# Interface changes in an antibody Fv designed against a Flavobacterium nucleotidyltransferase domain-containing protein

The target is a nucleotidyltransferase domain-containing protein from Flavobacterium sp.

Target sequence (residues cited without a prefix): MYTIKKLHTHIQNFLSELEVNNFVISRVVLFGSYAKGGVHENSDIDLAIWLKNYTDQQQDFLSKISAKFYPINAKFYDANETEEEDPFVGIIEQTGKELPIENIKKTTLWT

Starting Fv (heavy chain H: and light chain L:, each numbered sequentially): VH: EVQLVESGGGLVQPGKSLKLSCEASGFTFSKYSMHWVRQAPGRGLESVAYISKDGSYTKYADAVKGRFTVSRDNAKNLLFLQMNILKSEDTAMYYCARDLRTLAYWGQGTMVTVSS VL: DIQMTQSPSSLPASLGDRVTINCQASQDLQKDVNWYQQKPGKAPKLLIYYADYLYDGVPSRFSGSGSGRDSSFTISSLESEDIGSYYCQQSLLWLYTFGPGTKLEIK

Predicted complex (target, then binder):
Amino acid sequence: MYTIKKLHTHIQNFLSELEVNNFVISRVVLFGSYAKGGVHENSDIDLAIWLKNYTDQQQDFLSKISAKFYPINAKFYDANETEEEDPFVGIIEQTGKELPIENIKKTTLWT
Amino acid sequence: EVQLVESGGGLVQPGKSLKLSCEASGFTFSKYSMHWVRQAPGRGLESVAYISKDGSYTKYADAVKGRFTVSRDNAKNLLFLQMNILKSEDTAMYYCARDLRTLAYWGQGTMVTVSS
Amino acid sequence: DIQMTQSPSSLPASLGDRVTINCQASQDLQKDVNWYQQKPGKAPKLLIYYADYLYDGVPSRFSGSGSGRDSSFTISSLESEDIGSYYCQQSLLWLYTFGPGTKLEIK
Repeated sequence: MYTIKKLHTHIQNFLSELEVNNFVISRVVLFGSYAKGGVHENSDIDLAIWLKNYTDQQQDFLSKISAKFYPINAKFYDANETEEEDPFVGIIEQTGKELPIENIKKTTLWT
Repeated sequence: EVQLVESGGGLVQPGKSLKLSCEASGFTFSKYSMHWVRQAPGRGLESVAYISKDGSYTKYADAVKGRFTVSRDNAKNLLFLQMNILKSEDTAMYYCARDLRTLAYWGQGTMVTVSS
Repeated sequence: DIQMTQSPSSLPASLGDRVTINCQASQDLQKDVNWYQQKPGKAPKLLIYYADYLYDGVPSRFSGSGSGRDSSFTISSLESEDIGSYYCQQSLLWLYTFGPGTKLEIK
């Protein structure tokens, strides 16, 4: 399981990799156990990420990037579309913690 | 209410062609990626084809590449599967399913039987 | 393509039993695994998504767990309406792939 510092650094490294690959990040929400509590040794880091330049063709590529950052589980969204009937949206809105993206390298994950 | 209705199945000889349709209603069809999934009698589920929301990106199972083509008409709320050079192993129930992170909505299926 | 396996392939069980079905993937799925129930002659029905989230309207006796290459599906107390086939499915990469299925039967 990740300490707050390691969690912060690992998320920053992942988001930086997305930017190096020319993705424009609009919004990031941490959800799951690291957002709501109940963290254990095998807990995943659950992220929802909105991209301004998302296309369906990029989903396989995005999944391959995400796989390099175990134990991050990332869900990618088109920042230009509404997520009607998406099964995750309710869970993310109720349990999620928005991460500040104005400075990706300075992320505060706990309050 | 979300509904998906497949049609166009039937008995067909090997080497022949068949085109399946799926009519969507109760939702904004153009906002959802779509799948064709098949199930041979007494067998498990097998994904056949994927098509993106606007139809510009497709993926196929190896077993059907070069023979099957998925397409959609968003103005008419229709999804299609063109099946060419049919083989006996293509005999299956064919389902269309709506994709939004998972496959929560499925049609009832249309049966395709490929037999001499 | 991502290959999926399931164990057991057939599962005879008694009413009230705790039932567990396991699923393995050829690569790390993170939590992009879903579970479906299929009754004879019917389309599959989504039960669990994102490894451990219960789909709307699904009874709480159903649950899922796991991440990476291994996941599991549990029925805490088997009921007669739970007879059918159960499939895991990866949703990490298109084209999605299914496990071979587990046929759940009442002894």

All structures and binding changes are computed, not measured, and reflect how a structure prediction model rates each variant's interface.

## Candidate 1

L:Y49K/L:Y50S alters the starting design, which is the initial reference. Framework residue L:Y49 hydrogen-bonds to the P87 backbone and lies against P87, F88 and I91, while L:Y50 in CDR-L2 contacts F31, K75 and F88 and hydrogen-bonds to D46. Predicted affinity is far lower. No reliable pose emerges, but this largely hydrophobic patch probably needs aromatic cover.

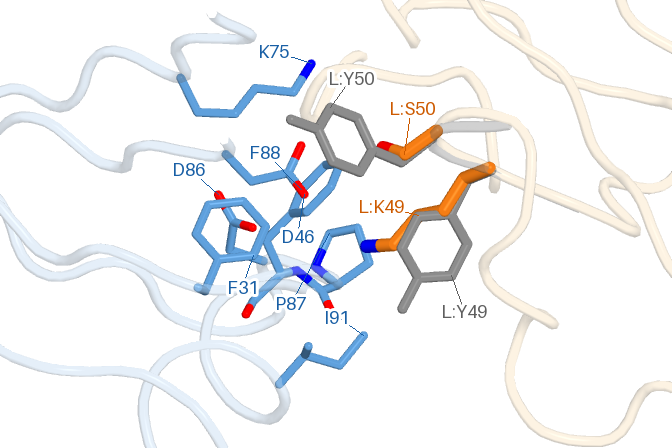
L:Y49K/L:Y50S laid onto the reference pose near F31, D46 and F88, with old side chains gray, new ones orange and target residues blue. Each close-up shows one of several predicted models, with close polar atoms joined by dashes; the text follows the consensus of the predictions, so the two can differ.

## Candidate 2

H:Y57Q replaces a CDR-H2 tyrosine that rests against target Q57. Computed binding goes down, and the binder's placement is uncertain. A flexible amide may be a poor substitute for the broad ring.

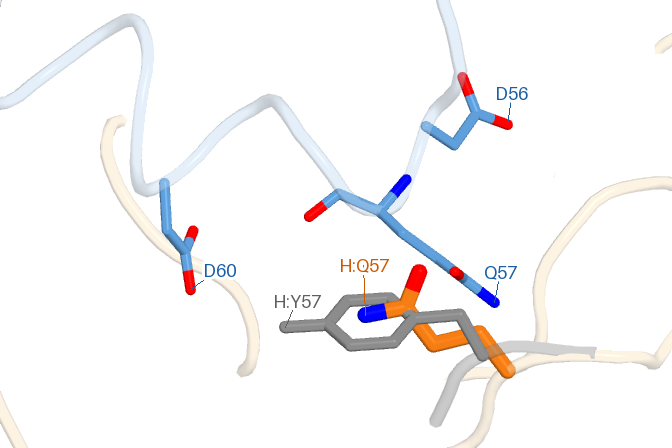
H:Y57Q beside target D56, Q57 and D60.

## Candidate 3

H:R101M/L:Y50S pairs the earlier serine change with one in CDR-H3, where H:R101 forms a salt bridge with D86, hydrogen-bonds to the F76 backbone and contacts Y77 and F88. The candidate ranks far worse. With no dependable pose and both positions altered, the loss cannot be apportioned.

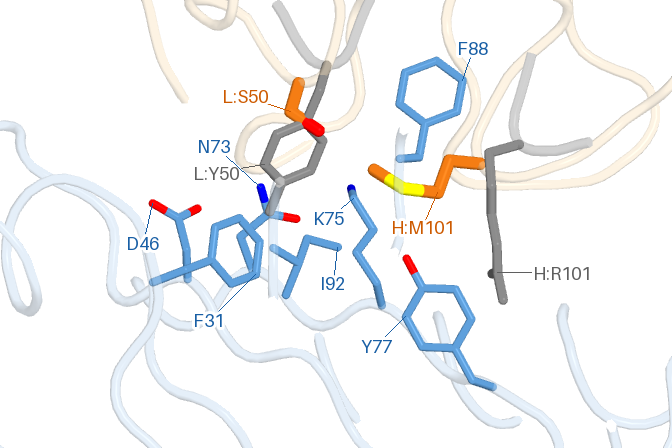
H:R101M/L:Y50S near D46, K75, Y77 and F88.

## Candidate 4

H:K59Y/L:Y49A replaces the CDR-H2 lysine paired with D60 and the tyrosine over P87, F88 and I91. Predicted affinity is lower. The complex is not confidently modelled, and either the lost charge or the lost packing could be responsible.

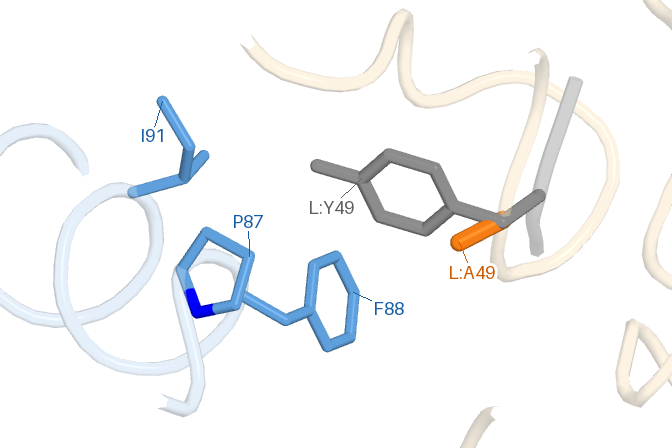
L:Y49A beside P87, F88 and I91.

## Candidate 5

H:Y57K/H:R101N exchanges the ring on target Q57 and the arginine that reaches D86. Computed binding goes down sharply, leaving no trustworthy pose. Both changes plausibly reduce packing surface.

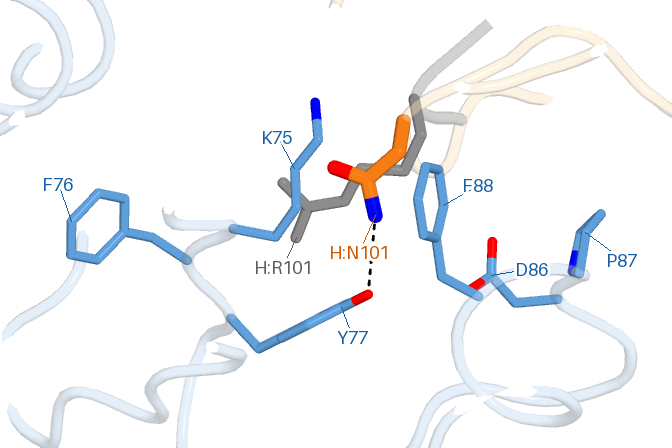
H:R101N near F76, Y77, D86 and F88.

## Candidate 6

L:K31Y substitutes a CDR-L1 lysine lying against D44 and N73. This change alone ranks far lower. The geometry is unresolved, though a bulky neutral ring may suit the surroundings of acidic D44 less well than a flexible cation.

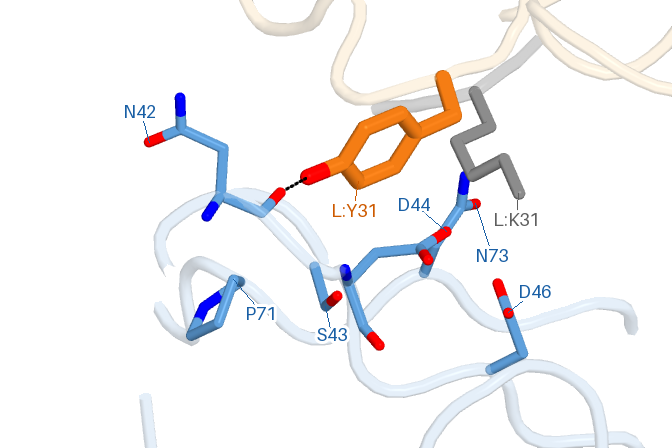
L:K31Y near D44, D46 and N73.

## Candidate 7

H:R101G/L:Y49N removes the arginine side chain and swaps the framework tyrosine for a small amide; both original residues touch F88. Predicted affinity is much lower. No pose is convincing, so the uncovering of F88 is only a possible cause.

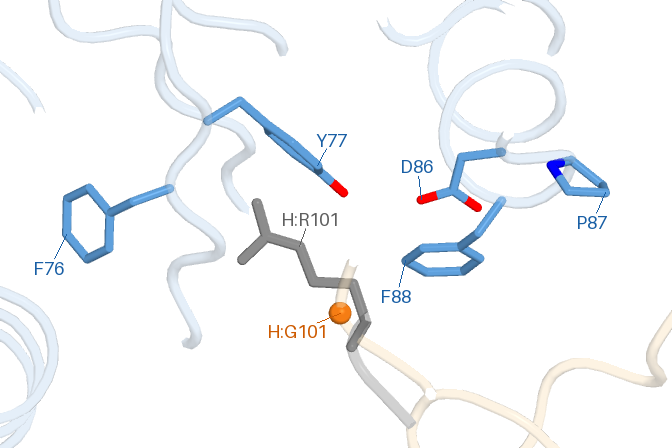
H:R101G near Y77, D86 and F88.

## Candidate 8

H:K53I changes the CDR-H2 lysine that forms a salt bridge with E81. The candidate ranks far worse and cannot be placed with confidence. Isoleucine cannot pair with a carboxylate, which suggests that positive charge matters here.

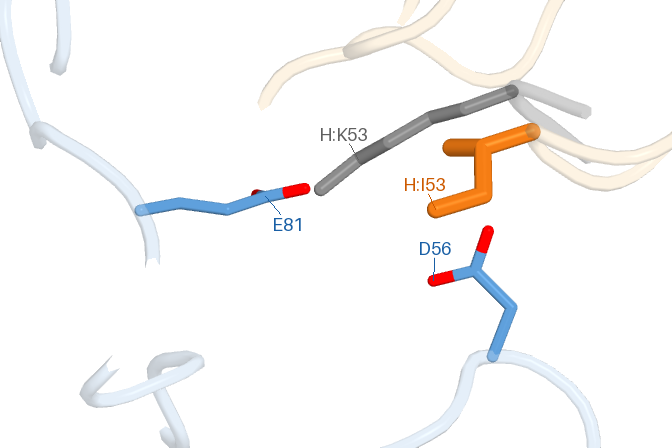
H:K53I with D56 and E81.

## Candidate 9

H:K59E reverses the charge of the lysine paired with D60. Computed binding goes down. Although the pose is uncertain, losing the salt bridge would account for both this result and that of candidate 4.

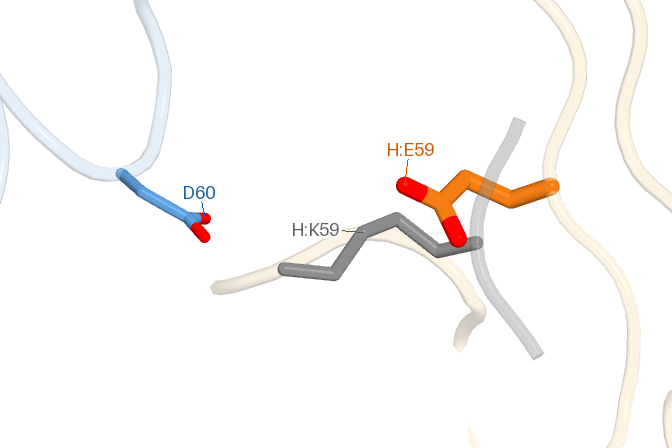
H:K59E beside D60.

## Candidate 10

H:Y32F/H:L100P alters a CDR-H1 tyrosine that grazes E85 and a CDR-H3 leucine against E85 and D86. Predicted affinity is higher, and this becomes the reference.

H:F32 now lies against E84 and E85, and H:P100 against D86. Elsewhere, H:K31 reaches E84, H:Y57 reaches D56 and H:R101 reaches P87. Dropping the hydroxyl or stiffening the loop may let the heavy chain sit closer.

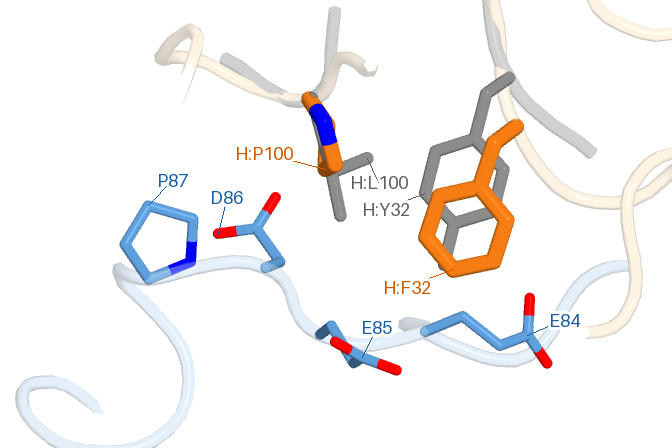
H:Y32F/H:L100P along E84, E85 and D86.

## Candidate 11

H:F32I/H:P100L replaces the ring on E84 and E85 and reverts the proline on D86. Computed binding is essentially unchanged, so the reference stays.

H:I32 makes no stable contact, H:L100 touches E85 and L:Y53 gains F88. H:K31 loses E84, and H:R101 loses P87 and its D86 salt bridge. These contacts do not explain the tie, which hints that removing H:Y32 matters more than adding proline.

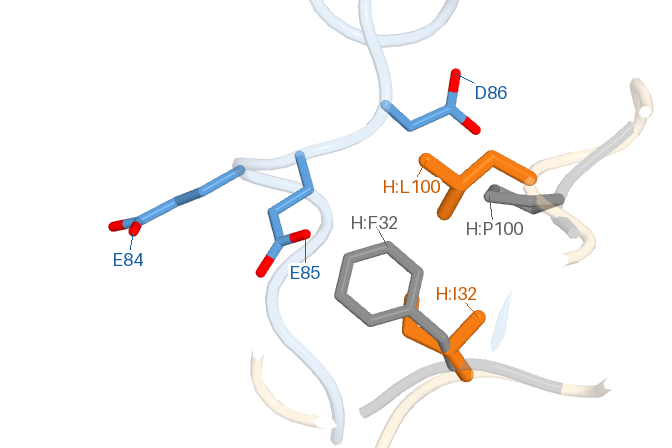
H:F32I/H:P100L along E84, E85 and D86.

## Candidate 12

L:W94T shrinks a CDR-L3 tryptophan that contacts D56 and Q59 and hydrogen-bonds to Q59 through its backbone. The candidate ranks higher and is carried forward as the reference.

L:T94 still touches Q59 and hydrogen-bonds to D60 through both backbone and side chain. The L:L92 backbone gains a bond to S63. A small hydroxyl-bearing residue appears to fit this polar helix better than an indole.

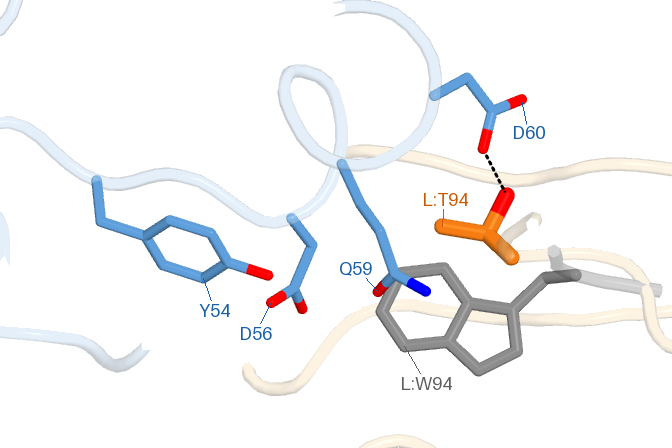
L:W94T near D56, Q59 and D60.

## Candidate 13

H:S52K lengthens a CDR-H2 serine that sits against D56. Predicted affinity is far lower. The lysine keeps that contact and adds a salt bridge with D56, but L:T94 no longer touches Q59. Its bulk may disturb neighboring packing by more than the ion pair repays.

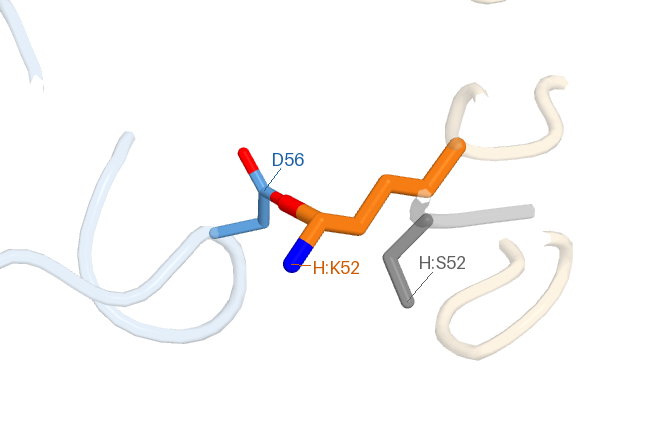
H:S52K beside D56.

## Candidate 14

H:Y50H/H:Y57K acts on CDR-H2, where H:Y50 has no consistent contact and H:Y57 covers D56 and Q57. Computed binding goes down steeply.

H:H50 is likewise unengaged, and H:K57 only brushes D78 and E81. H:S52, H:P100 and L:T94 lose their packing with D56, D86 and Q59, respectively. The binder seems to shift, perhaps because the ring at H:57 helps to seat it.

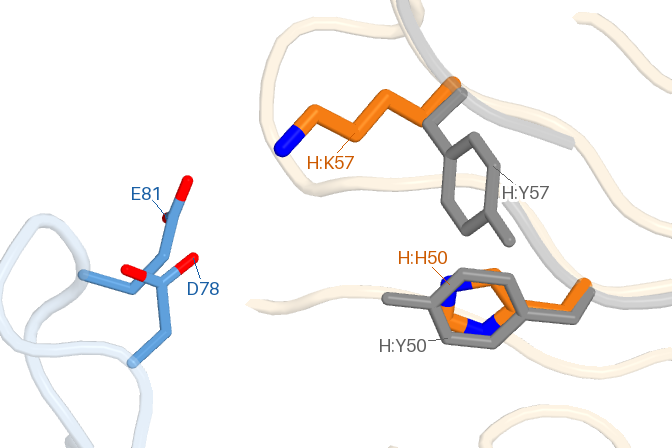
H:Y50H/H:Y57K with D78 and E81, the reference binder laid onto the new pose.

## Candidate 15

H:Y57I/L:Q30S replaces the same ring and a CDR-L1 glutamine that touches N73. The pair ranks worse. H:I57 still meets D56 and Q57, while L:S30 keeps the N73 contact and adds hydrogen bonds to D44 and N73. The contacts offer no clear explanation, though ring loss would agree with candidate 2.

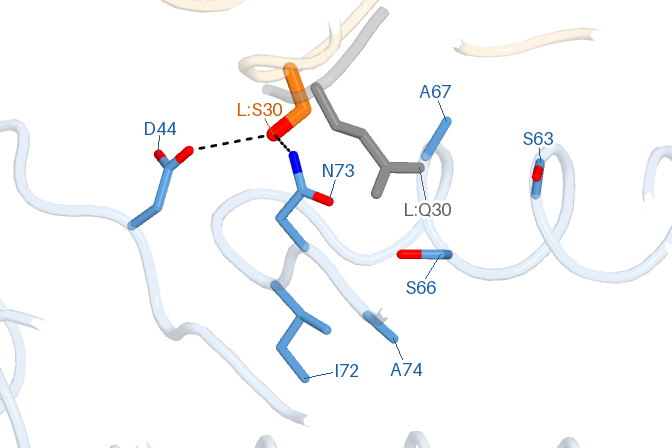
L:Q30S near D44, S66 and N73.

## Candidate 16

H:Y57L/L:K31N changes the tyrosine on D56 and Q57 and the lysine against D44. Predicted affinity is lower. H:L57 retains only Q57, while L:N31 touches N73 and hydrogen-bonds to it and to D44. These bonds apparently fail to offset the missing ring, the missing charge or both.

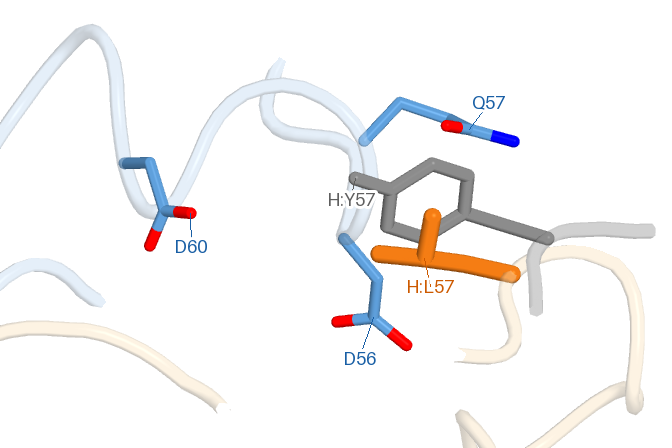
H:Y57L beside target D56, Q57 and D60.

## Candidate 17

H:D99G/H:R101H alters CDR-H3. The aspartate has no persistent contact, whereas the arginine touches K75 and Y77, bonds to the F76 backbone and pairs with D86. Computed binding goes up, and both changes enter the reference.

H:G99 stays off the target, while H:H101 hydrogen-bonds to K75 and E81 and lies against K75, Y77 and D86. H:K31 and H:K53 gain salt bridges with E84 and D78, respectively, and H:Y50 meets D56. The H:P100 contact with D86, the L:D32 salt bridge with K75 and the L:L92 bond to S63 disappear. Histidine may suit this mixed polar and aromatic site, and removing an aspartate may ease repulsion from the acidic surface, but neither effect is isolated.

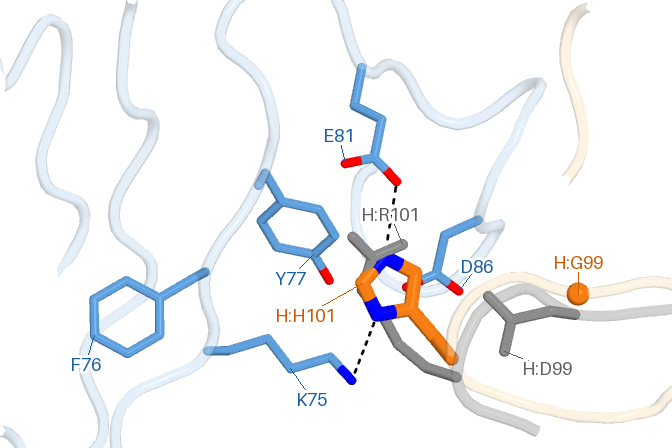
H:D99G/H:R101H near K75, Y77, E81 and D86.

## Final design and target preferences

Candidate 17 is the best design overall. It carries H:Y32F/H:D99G/H:L100P/H:R101H/L:W94T, ranks far higher than the start and has a confidently predicted interface.

Final sequence: VH: EVQLVESGGGLVQPGKSLKLSCEASGFTFSKFSMHWVRQAPGRGLESVAYISKDGSYTKYADAVKGRFTVSRDNAKNLLFLQMNILKSEDTAMYYCARGPHTLAYWGQGTMVTVSS VL: DIQMTQSPSSLPASLGDRVTINCQASQDLQKDVNWYQQKPGKAPKLLIYYADYLYDGVPSRFSGSGSGRDSSFTISSLESEDIGSYYCQQSLLTLYTFGPGTKLEIK

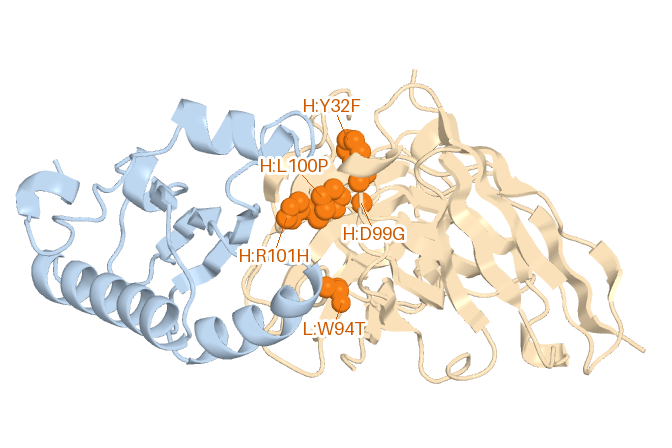
The final complex, with the target pale blue, the binder pale orange and side chains that differ from the start as orange spheres.

The predictions favor lysines facing the target's acidic residues: H:K53 at D78 or E81, H:K59 at D60 and, on contact evidence alone, H:K31 at E84. They also favor keeping L:K31 near D44 and N73. Aromatic rings appear preferred at H:57, over D56 and Q57, and at L:49 and L:50, which join L:Y53 in covering the patch of F31, F88 and I91, although the light-chain evidence comes from combined changes.

Compact hydrogen-bonding residues are favored along the D56–D60 stretch, with serine at H:52 and threonine at L:94. Histidine at H:101 is favored together with glycine at H:99, as is phenylalanine at H:32 with proline at H:100, though isoleucine with leucine does about as well as the latter pair.

The predictions argue against lysine at H:52, tyrosine at L:31, and giving up the charges at H:53 and H:59 or the rings at H:57, L:49 and L:50. An added salt bridge or hydrogen bond does not by itself raise predicted affinity when the surrounding fit suffers.